The target was an ANTAR domain-containing protein from Streptomyces, or possibly one domain of it: MELERKVSQLERAVESHAAVDQAIGIVVAVGKLTPDQGWTVLRETSQHTNTKLSRIADMIVAWGCAGDLPEEIRRELDASLARAQAKSNCAEAPG

The starting design was a 63-residue minibinder: SMSPEERHKETVRQQARIIVRLLRKFGESPEEIRRLAKEALKVHRPDERFIEDLIEEALRELQ

This is the structural model for those sequences.
Amino acid sequence: MELERKVSQLERAVESHAAVDQAIGIVVAVGKLTPDQGWTVLRETSQHTNTKLSRIADMIVAWGCAGDLPEEIRRELDASLARAQAKSNCAEAPG
Amino acid sequence: SMSPEERHKETVRQQARIIVRLLRKFGESPEEIRRLAKEALKVHRPDERFIEDLIEEALRELQ
């Protein structure tokens, strides 16, 4: 019982970290961003919606599987993507 | 039960499906999907052959 409970806790921790990594990859691909920018987008979306980072990640992964992203989350994601892309353009000449 | 390596491969396979599906939903061409998905998946694994195989599998599933 105690060992089985510890194994379950470790598995959830690994899956939570994996979901964040998956969400970064998704955001990087969709936004054509660098990994650092993808992380920033995820964090900003979490902050602006007052939603835990791991939950944002789960929602983005589920969105890719077959679901829809809640409109409020999608709006903030799009806003953060736009900010990240604009900062990239300011940091280097638009080409 | 799966080994850590096998679980990692399953995670990358699922990631490839998600990325390909979303990029198609956004209207990207298959060639752009291959390029964008390959770049995104390199974060998880450096083996390009493995990544390319997963992307082709995901594109086939969408037909």
């Amino acid at each position: 019982m105690e060992l089985e409970r510890k194994v379950s806790q470790l598995e959830r921790a690994v899956e939570s970290h994996a979901a964040v990594d998956q969400a970064i990859g998704i955001v990087v691909a969709v936004g054509k961003l660098t990994p650092d920018q993808g992380w920033t987008v995820l964090r900003e979306t979490s902050q602006h919606t007052n939603t835990k980072l791991s939950r944002i990640a789960d929602m983005i992964v589920a969105w890719g599987c077959a679901g829809d992203l809640p409109e409020e989350i999608r709006r903030e994601l799009d806003a953060s993507l736009a900010r990240a892309q604009a900062k990239s353009n300011c940091a280097e000449a638009p080409g | 039960s799966m080994s850590p390596e096998e679980r990692h491969k399953e995670t990358v396979r699922q990631q490839a499906r998600i990325i390909v599906r979303l990029l198609r939903k956004f209207g990207e061409s298959p060639e752009e999907i291959r390029r964008l998905a390959k770049e995104a998946l390199k974060v998880h694994r450096p083996d390009e052959r493995f990544i390319e195989d997963l992307i082709e599998e995901a594109l086939r599933e969408l037909q």

The site was a largely helical surface of the target, running from polar Asp21 and Gln22 across Gly25, Ile26, Ala29 and Val30 to the loop residue Lys32, with Trp63 through Cys65 alongside. The binder's first helix made most of the initial contacts, joined by Glu28 in the following loop and by Leu36 and Ala40 in the second helix. Every structure and binding effect described here was computed, not measured. All swaps were made in the binder, each on the best design so far (the current lead).

## Trial 1

With Gln14 to Arg, Arg21 to Glu and Leu22 to Arg, all in the first helix, the predicted grip on the target was looser than that of the starting design. Binder Leu22 had rested against target Trp63 and Gly64, and binder Arg21 had hydrogen-bonded to the backbone of target Cys65. The variant could not be placed reliably, but a charge at the nonpolar contact of position 22 may have been costly.

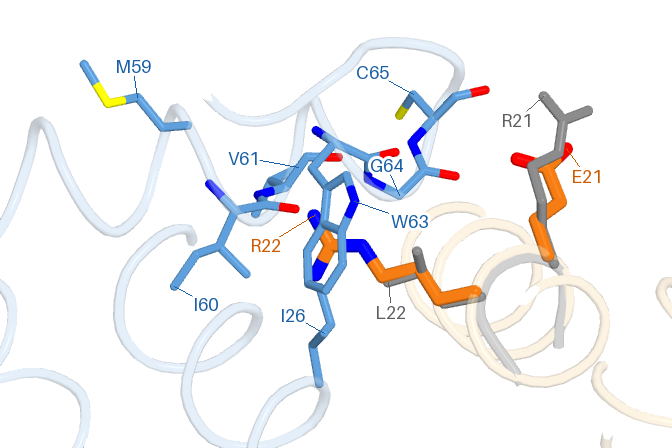
Leu22 to Arg and Arg21 to Glu are overlaid on the earlier pose near target Trp63, Gly64 and Cys65, with old side chains gray, new ones orange and target residues blue. Each close-up shows one of several predicted models, with close polar atoms joined by dashes; only those that persist from model to model count as bonds in the text.

## Trial 2

The variant with Gln15 to Leu, Lys25 to Ser and Leu36 to Val lost predicted affinity. Binder Gln15 had hydrogen-bonded to the backbone of target Gln22, while binder Lys25 had paired with target Asp68 and binder Leu36 had leaned on target Lys32. No dependable pose emerged, although leucine cannot supply that hydrogen bond, nor serine the salt bridge.

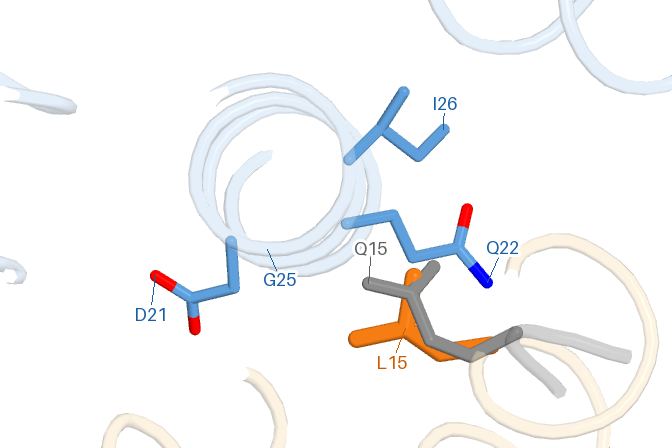
Gln15 to Leu is shown beside target Asp21, Gln22, Gly25 and Ile26.

## Trial 3

With Arg7 to Asn, Gln15 to Met and Ile18 to Asn, the modelled association seemed to deteriorate, and the binding mode was uncertain. Binder Arg7 had no lasting contact, but Ile18 had covered target Ile26, Gly64 and Cys65. A polar side chain there, or loss of the hydrogen-bond donor at position 15, could explain the result.

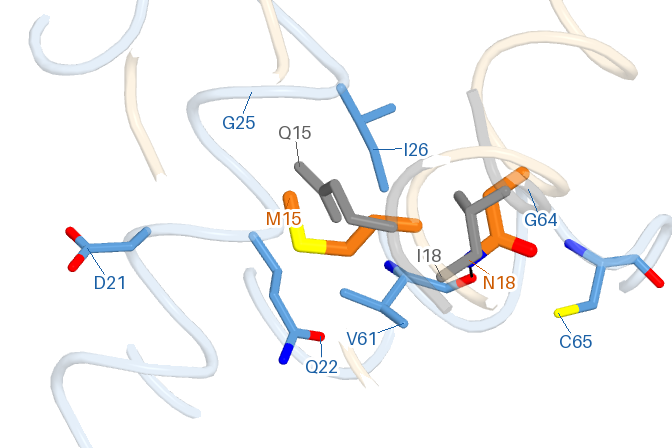
Ile18 to Asn and Gln15 to Met are shown with target Gln22, Ile26, Gly64 and Cys65.

## Trial 4

Thr11 to Asn, Leu23 to Phe and Val43 to Tyr together loosened the computed grip. Binder Thr11 had touched target Gln22, binder Leu23 had met target Ala29 and Val30, and binder Val43 had grazed target Pro35. The aromatic rings may have been too bulky, but there was no trustworthy pose to confirm this.

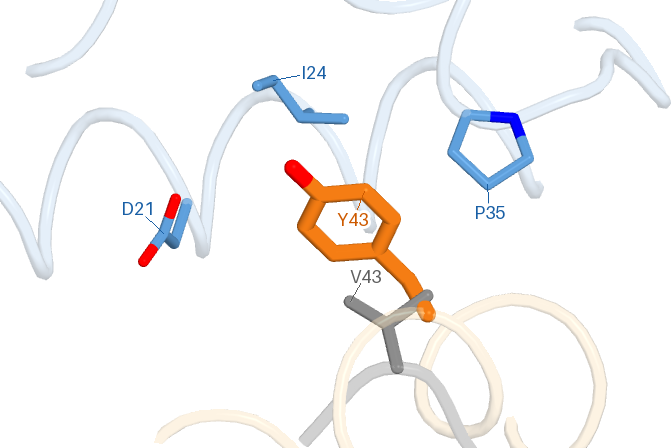
Val43 to Tyr is shown near target Asp21, Ile24 and Pro35.

## Trial 5

The variant with Gln15 to Leu, Arg21 to Leu and Leu23 to Val was predicted to lose a great deal of affinity, so the starting design remained the current lead. The variant's placement was unresolved. Removing the side chains that hydrogen-bonded to the target backbone at Gln22 and Cys65 may have contributed, as may a shorter reach toward target Ala29 and Val30.

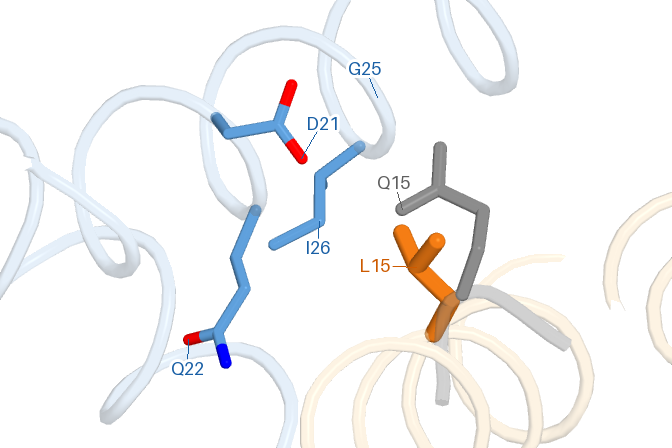
Gln15 to Leu is shown among target Asp21, Gln22, Gly25 and Ile26.

## Trial 6

With Ala40 to Gly, in the second helix, the predicted association improved, and the variant became the current lead. The alanine had pressed on target Ala29, whereas glycine only skimmed target Gly25, Val28 and Ala29. Binder Leu22, Val43 and His44 gained contacts with target Val30, Ile24 and Gln22, respectively. Removing the methyl group probably let the binder settle closer.

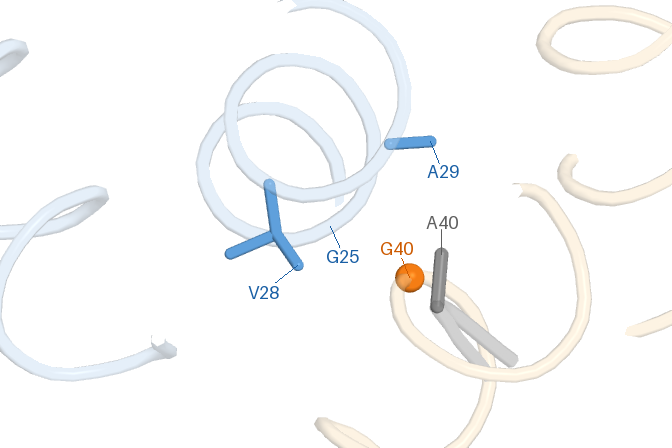
Ala40 to Gly is shown opposite target Gly25, Val28 and Ala29.

## Trial 7

After Gln15 to Asn, Arg24 to Lys and Phe26 to Arg, the modelled grip was much tighter, and all three swaps were carried forward. Binder Asn15 kept the hydrogen bond to the backbone of target Gln22, which also gained bonds with binder Gln14 and the backbone of binder Thr11. Position 26 still touched target Val30 but no longer Trp63, and position 24 stayed out of contact. The shorter amide at position 15 may have drawn the helix inward, although its effect was not isolated.

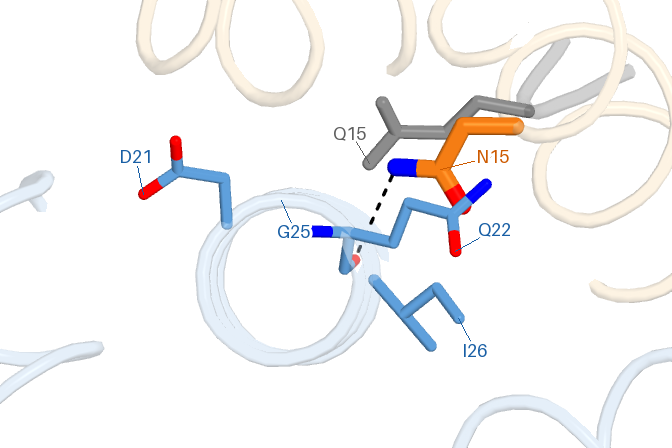
Gln15 to Asn is shown beside target Asp21, Gln22, Gly25 and Ile26.

## Trial 8

The variant with Arg21 to Pro, Glu39 to Lys and Pro46 to Ala gained predicted affinity and became the current lead. In the binder's second helix, Glu39 had only brushed target Val28, whereas lysine lay against it and hydrogen-bonded to the backbone of target Leu33. Binder Val43 also gained a contact with target Pro35. These additions may have outweighed the loss of binder Arg21's bonds to the target backbone at Gly64 and Cys65. Loop position 46 had no persistent contact before or after.

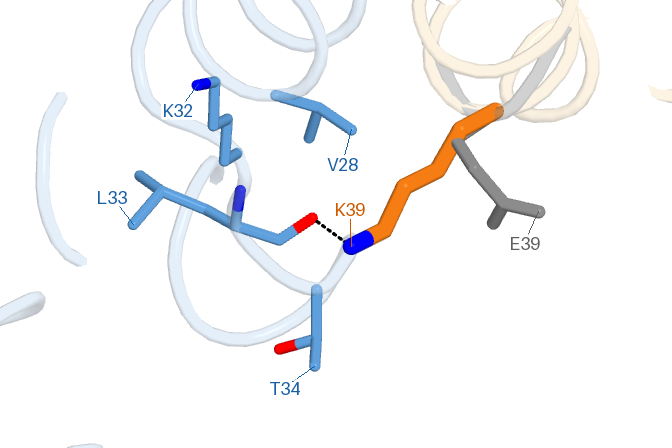
Glu39 to Lys is shown with target Val28, Lys32, Leu33 and Thr34.

## Trial 9

With Leu22 to Phe, Glu28 to Pro and Val43 to Glu, the computed association deteriorated sharply. Binder Phe22 added contacts with target Ile26 and Trp63, but the proline abolished the salt bridge to target Lys32. Binder Glu43 lost the valine's contacts with target Asp21 and Gly25, perhaps because the two acidic side chains repelled each other.

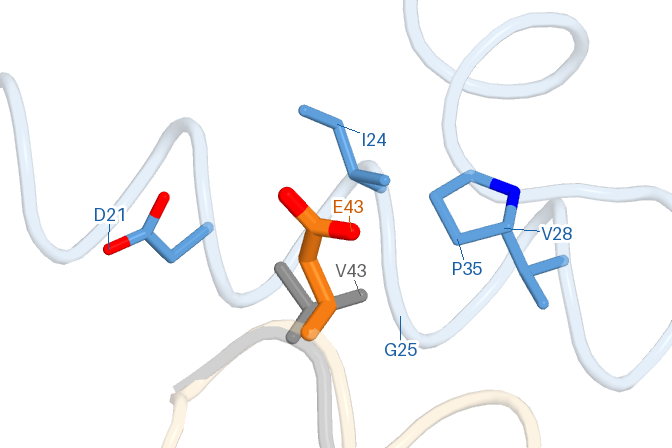
Val43 to Glu is shown among target Asp21, Ile24, Gly25 and Pro35.

## Trial 10

Ile19 to Leu, Arg26 to Tyr and Val43 to Leu gave a looser predicted grip. Binder Ile19 had spanned target Gly25, Ile26 and Ala29, and leucine lost the last of these. Binder Leu43 retained only target Ile24, while binder Tyr26 still met target Val30. The beta-branched originals at positions 19 and 43 may have fitted the target helix better.

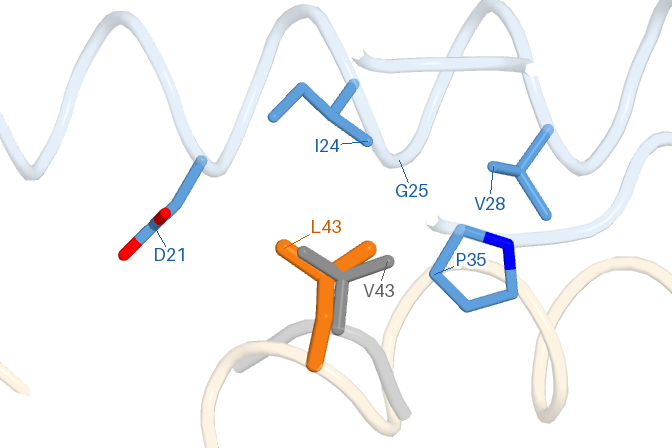
Val43 to Leu is shown near target Asp21, Ile24, Gly25 and Pro35.

## Trial 11

The Lys39 to Gln variant roughly kept its predicted affinity and was not adopted. Glutamine reproduced both the packing against target Val28 and the hydrogen bond to the backbone of target Leu33, although binder Val43 lost touch with target Pro35. This suggested that a long hydrogen-bond donor sufficed at position 39, even without a positive charge.

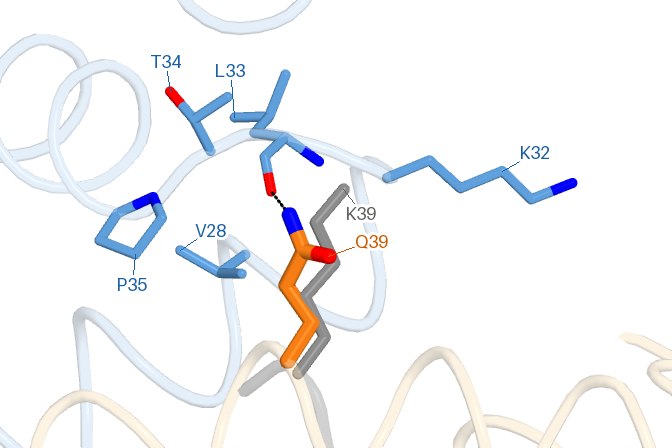
Lys39 to Gln is shown with target Val28, Leu33 and Pro35.

## Trial 12

With Asn15 to Phe, the modelled association deteriorated greatly. The ring lay on target Gln22, Gly25 and Ile26 but could not hydrogen-bond to the backbone. Binder Ile18 and Leu23 also lost contact with target Ile26 and Val30, respectively. This single swap implied that added nonpolar bulk could not replace the bond and disturbed packing farther along the helix.

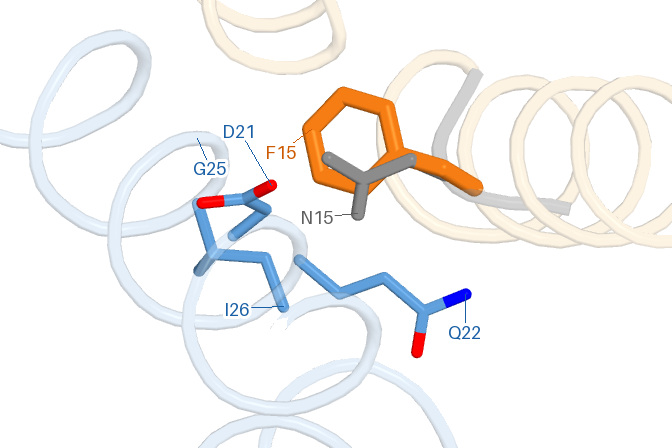
Asn15 to Phe is shown beside target Gln22, Gly25 and Ile26.

## Trial 13

After Arg26 to Tyr, Lys39 to Ile and Gly40 to Lys, the expected grip was much looser, and no convincing complex was obtained. Isoleucine could not maintain the side-chain bond to target Leu33. Lysine at position 40 probably had little room against target Gly25, Val28 and Ala29, where even alanine had fared worse than glycine.

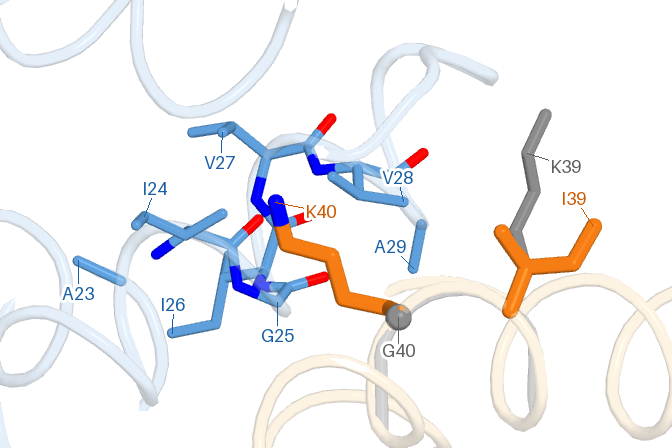
Gly40 to Lys and Lys39 to Ile are overlaid on the earlier pose near target Gly25, Val28 and Ala29.

## Trial 14

The variant with Ile19 to Leu, Leu23 to Ala and His44 to Asn showed a large loss of computed affinity. Binder Leu19 again missed target Ala29, and binder Ala23 reached neither that residue nor target Val30. Binder Asn44 only grazed target Asp21 and Gln22, against which the histidine had rested. Thinner packing along both binder helices was the likely cause.

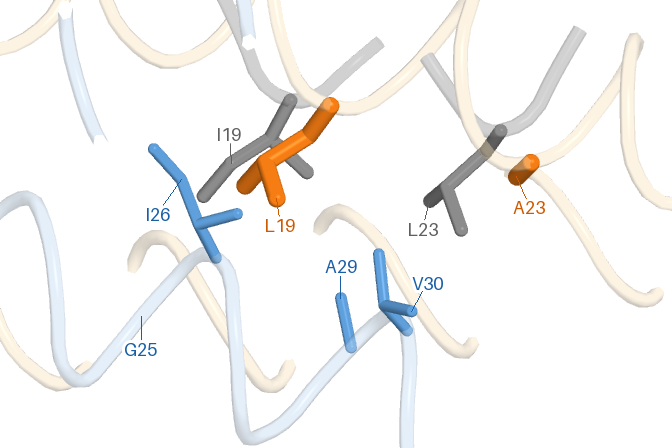
Ile19 to Leu and Leu23 to Ala are shown with target Gly25, Ile26, Ala29 and Val30.

## Trial 15

With Gln14 to Glu, Ile18 to Val and Ile19 to Leu, the predicted association worsened markedly. Binder Val18 fell short of target Ile26, and binder Leu19 this time lost target Gly25. Target Gln22 lost its hydrogen bonds with binder Thr11 and Asn15, along with its faint contact with position 14. Chemically modest swaps thus appeared, in combination, to unsettle the neighbouring polar contacts.

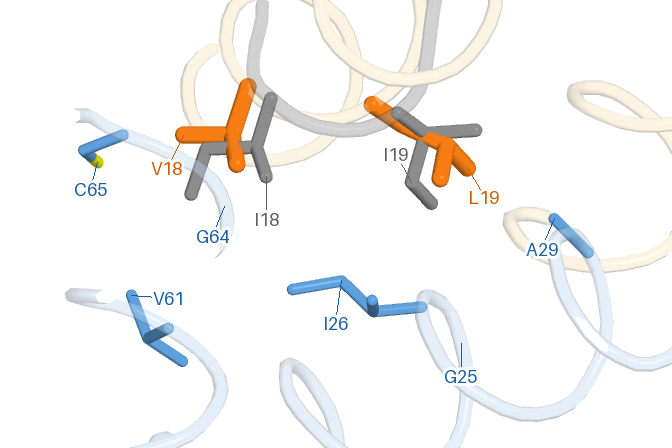
Ile18 to Val and Ile19 to Leu are shown near target Gly25, Ile26, Ala29, Gly64 and Cys65.

## Trial 16

Ile18 to Ser, Arg26 to Leu and Leu36 to Gln left the modelled grip far looser. The binder moved on the target, and none of the new side chains held a stable contact. Polar replacements at positions 18 and 36 may have removed packing that located the binder against target Ile26 and Lys32.

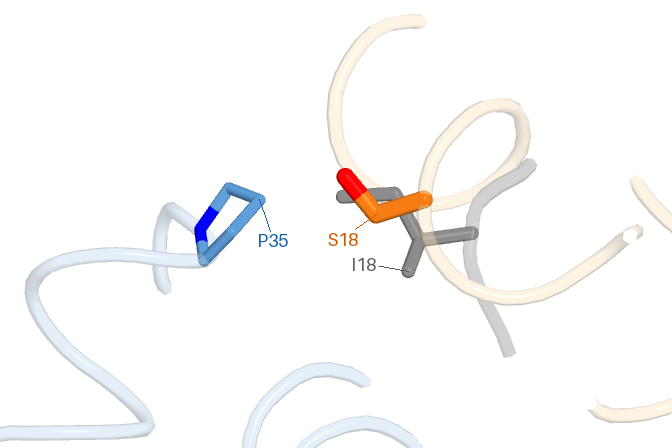
Ile18 to Ser is shown with target Pro35, with the old binder overlaid on the new pose.

## Trial 17

The variant with Thr11 to Gln, Arg26 to Tyr and Lys39 to Asn was predicted to lose substantial affinity. Binder Thr11 had fitted against target Ala18 and Gln22, where glutamine may have been too long, and binder Asn39 may have been too short to reach target Leu33. Without a reliable pose, both explanations remained tentative.

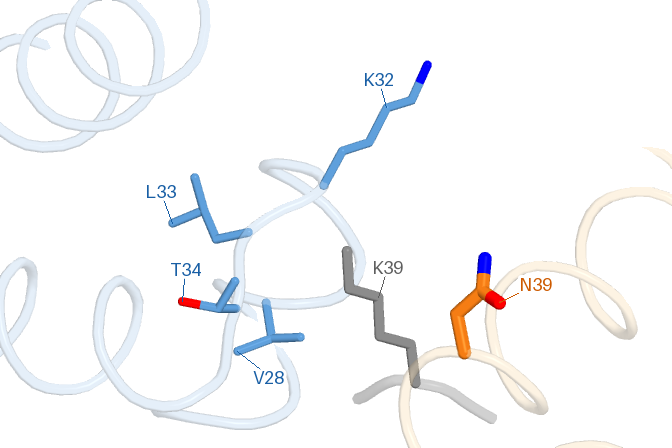
Lys39 to Asn is overlaid on the earlier pose beside target Val28, Lys32, Leu33 and Thr34.

## Trial 18

With Arg26 to Gln, the computed association seemed to hold, and the current lead was retained. Glutamine lay against target Val30 as arginine had, suggesting that this contact relied on the side chain's aliphatic stem more than on its charge.

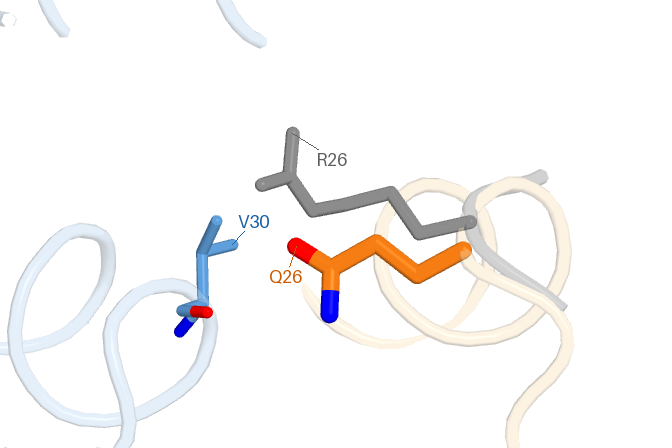
Arg26 to Gln is shown beside target Val30.

## Overall best design

The best design came from trial 8 and was predicted to bind far better than the start, through a confidently modelled interface. It carried Gln15 to Asn, Arg21 to Pro, Arg24 to Lys, Phe26 to Arg, Glu39 to Lys, Ala40 to Gly and Pro46 to Ala.

Its sequence was: SMSPEERHKETVRQNARIIVPLLKKRGESPEEIRRLAKKGLKVHRADERFIEDLIEEALRELQ

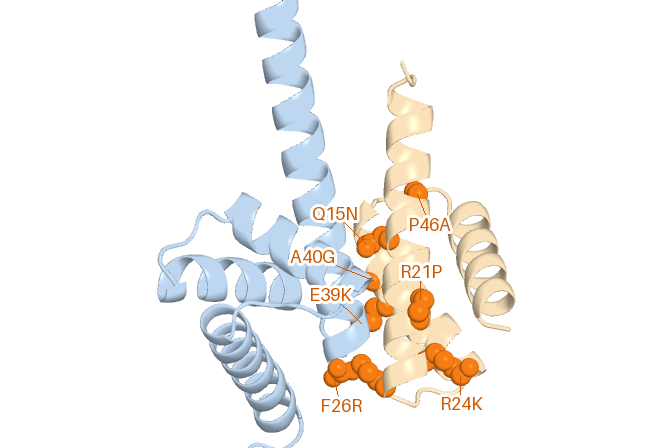
The final complex is shown with the target pale blue, the binder pale orange and the side chains that differ from the start as orange spheres.

## What this target wants from a binder

The predictions favored two binder helices lying close against the target around Gly25 and Ala29. On the binder's first helix, Thr11 and a small hydrogen-bond donor, Asn15, engaged target Gln22. The binder's aliphatic Ile18, Ile19, Leu22 and Leu23 covered the target patch formed by Ile26, Ala29, Val30, Gly64 and Cys65, and position 26 accepted either Arg or Gln. Binder Glu28 and Leu36 met target Lys32 with a salt bridge and nonpolar packing, respectively. Farther along the binder's second helix, the favored arrangement was a long donor at 39 (Lys or Gln), glycine at 40, a compact valine at 43 and histidine at 44.

The clearest things to avoid, each tested alone, were phenylalanine at position 15 and even a methyl side chain at position 40. Less certainly, because the swaps came in groups, the predictions also disfavored shortened or polar replacements for the nonpolar contacts, leucine at 19, larger or acidic residues at 43, and loss of the acid at 28.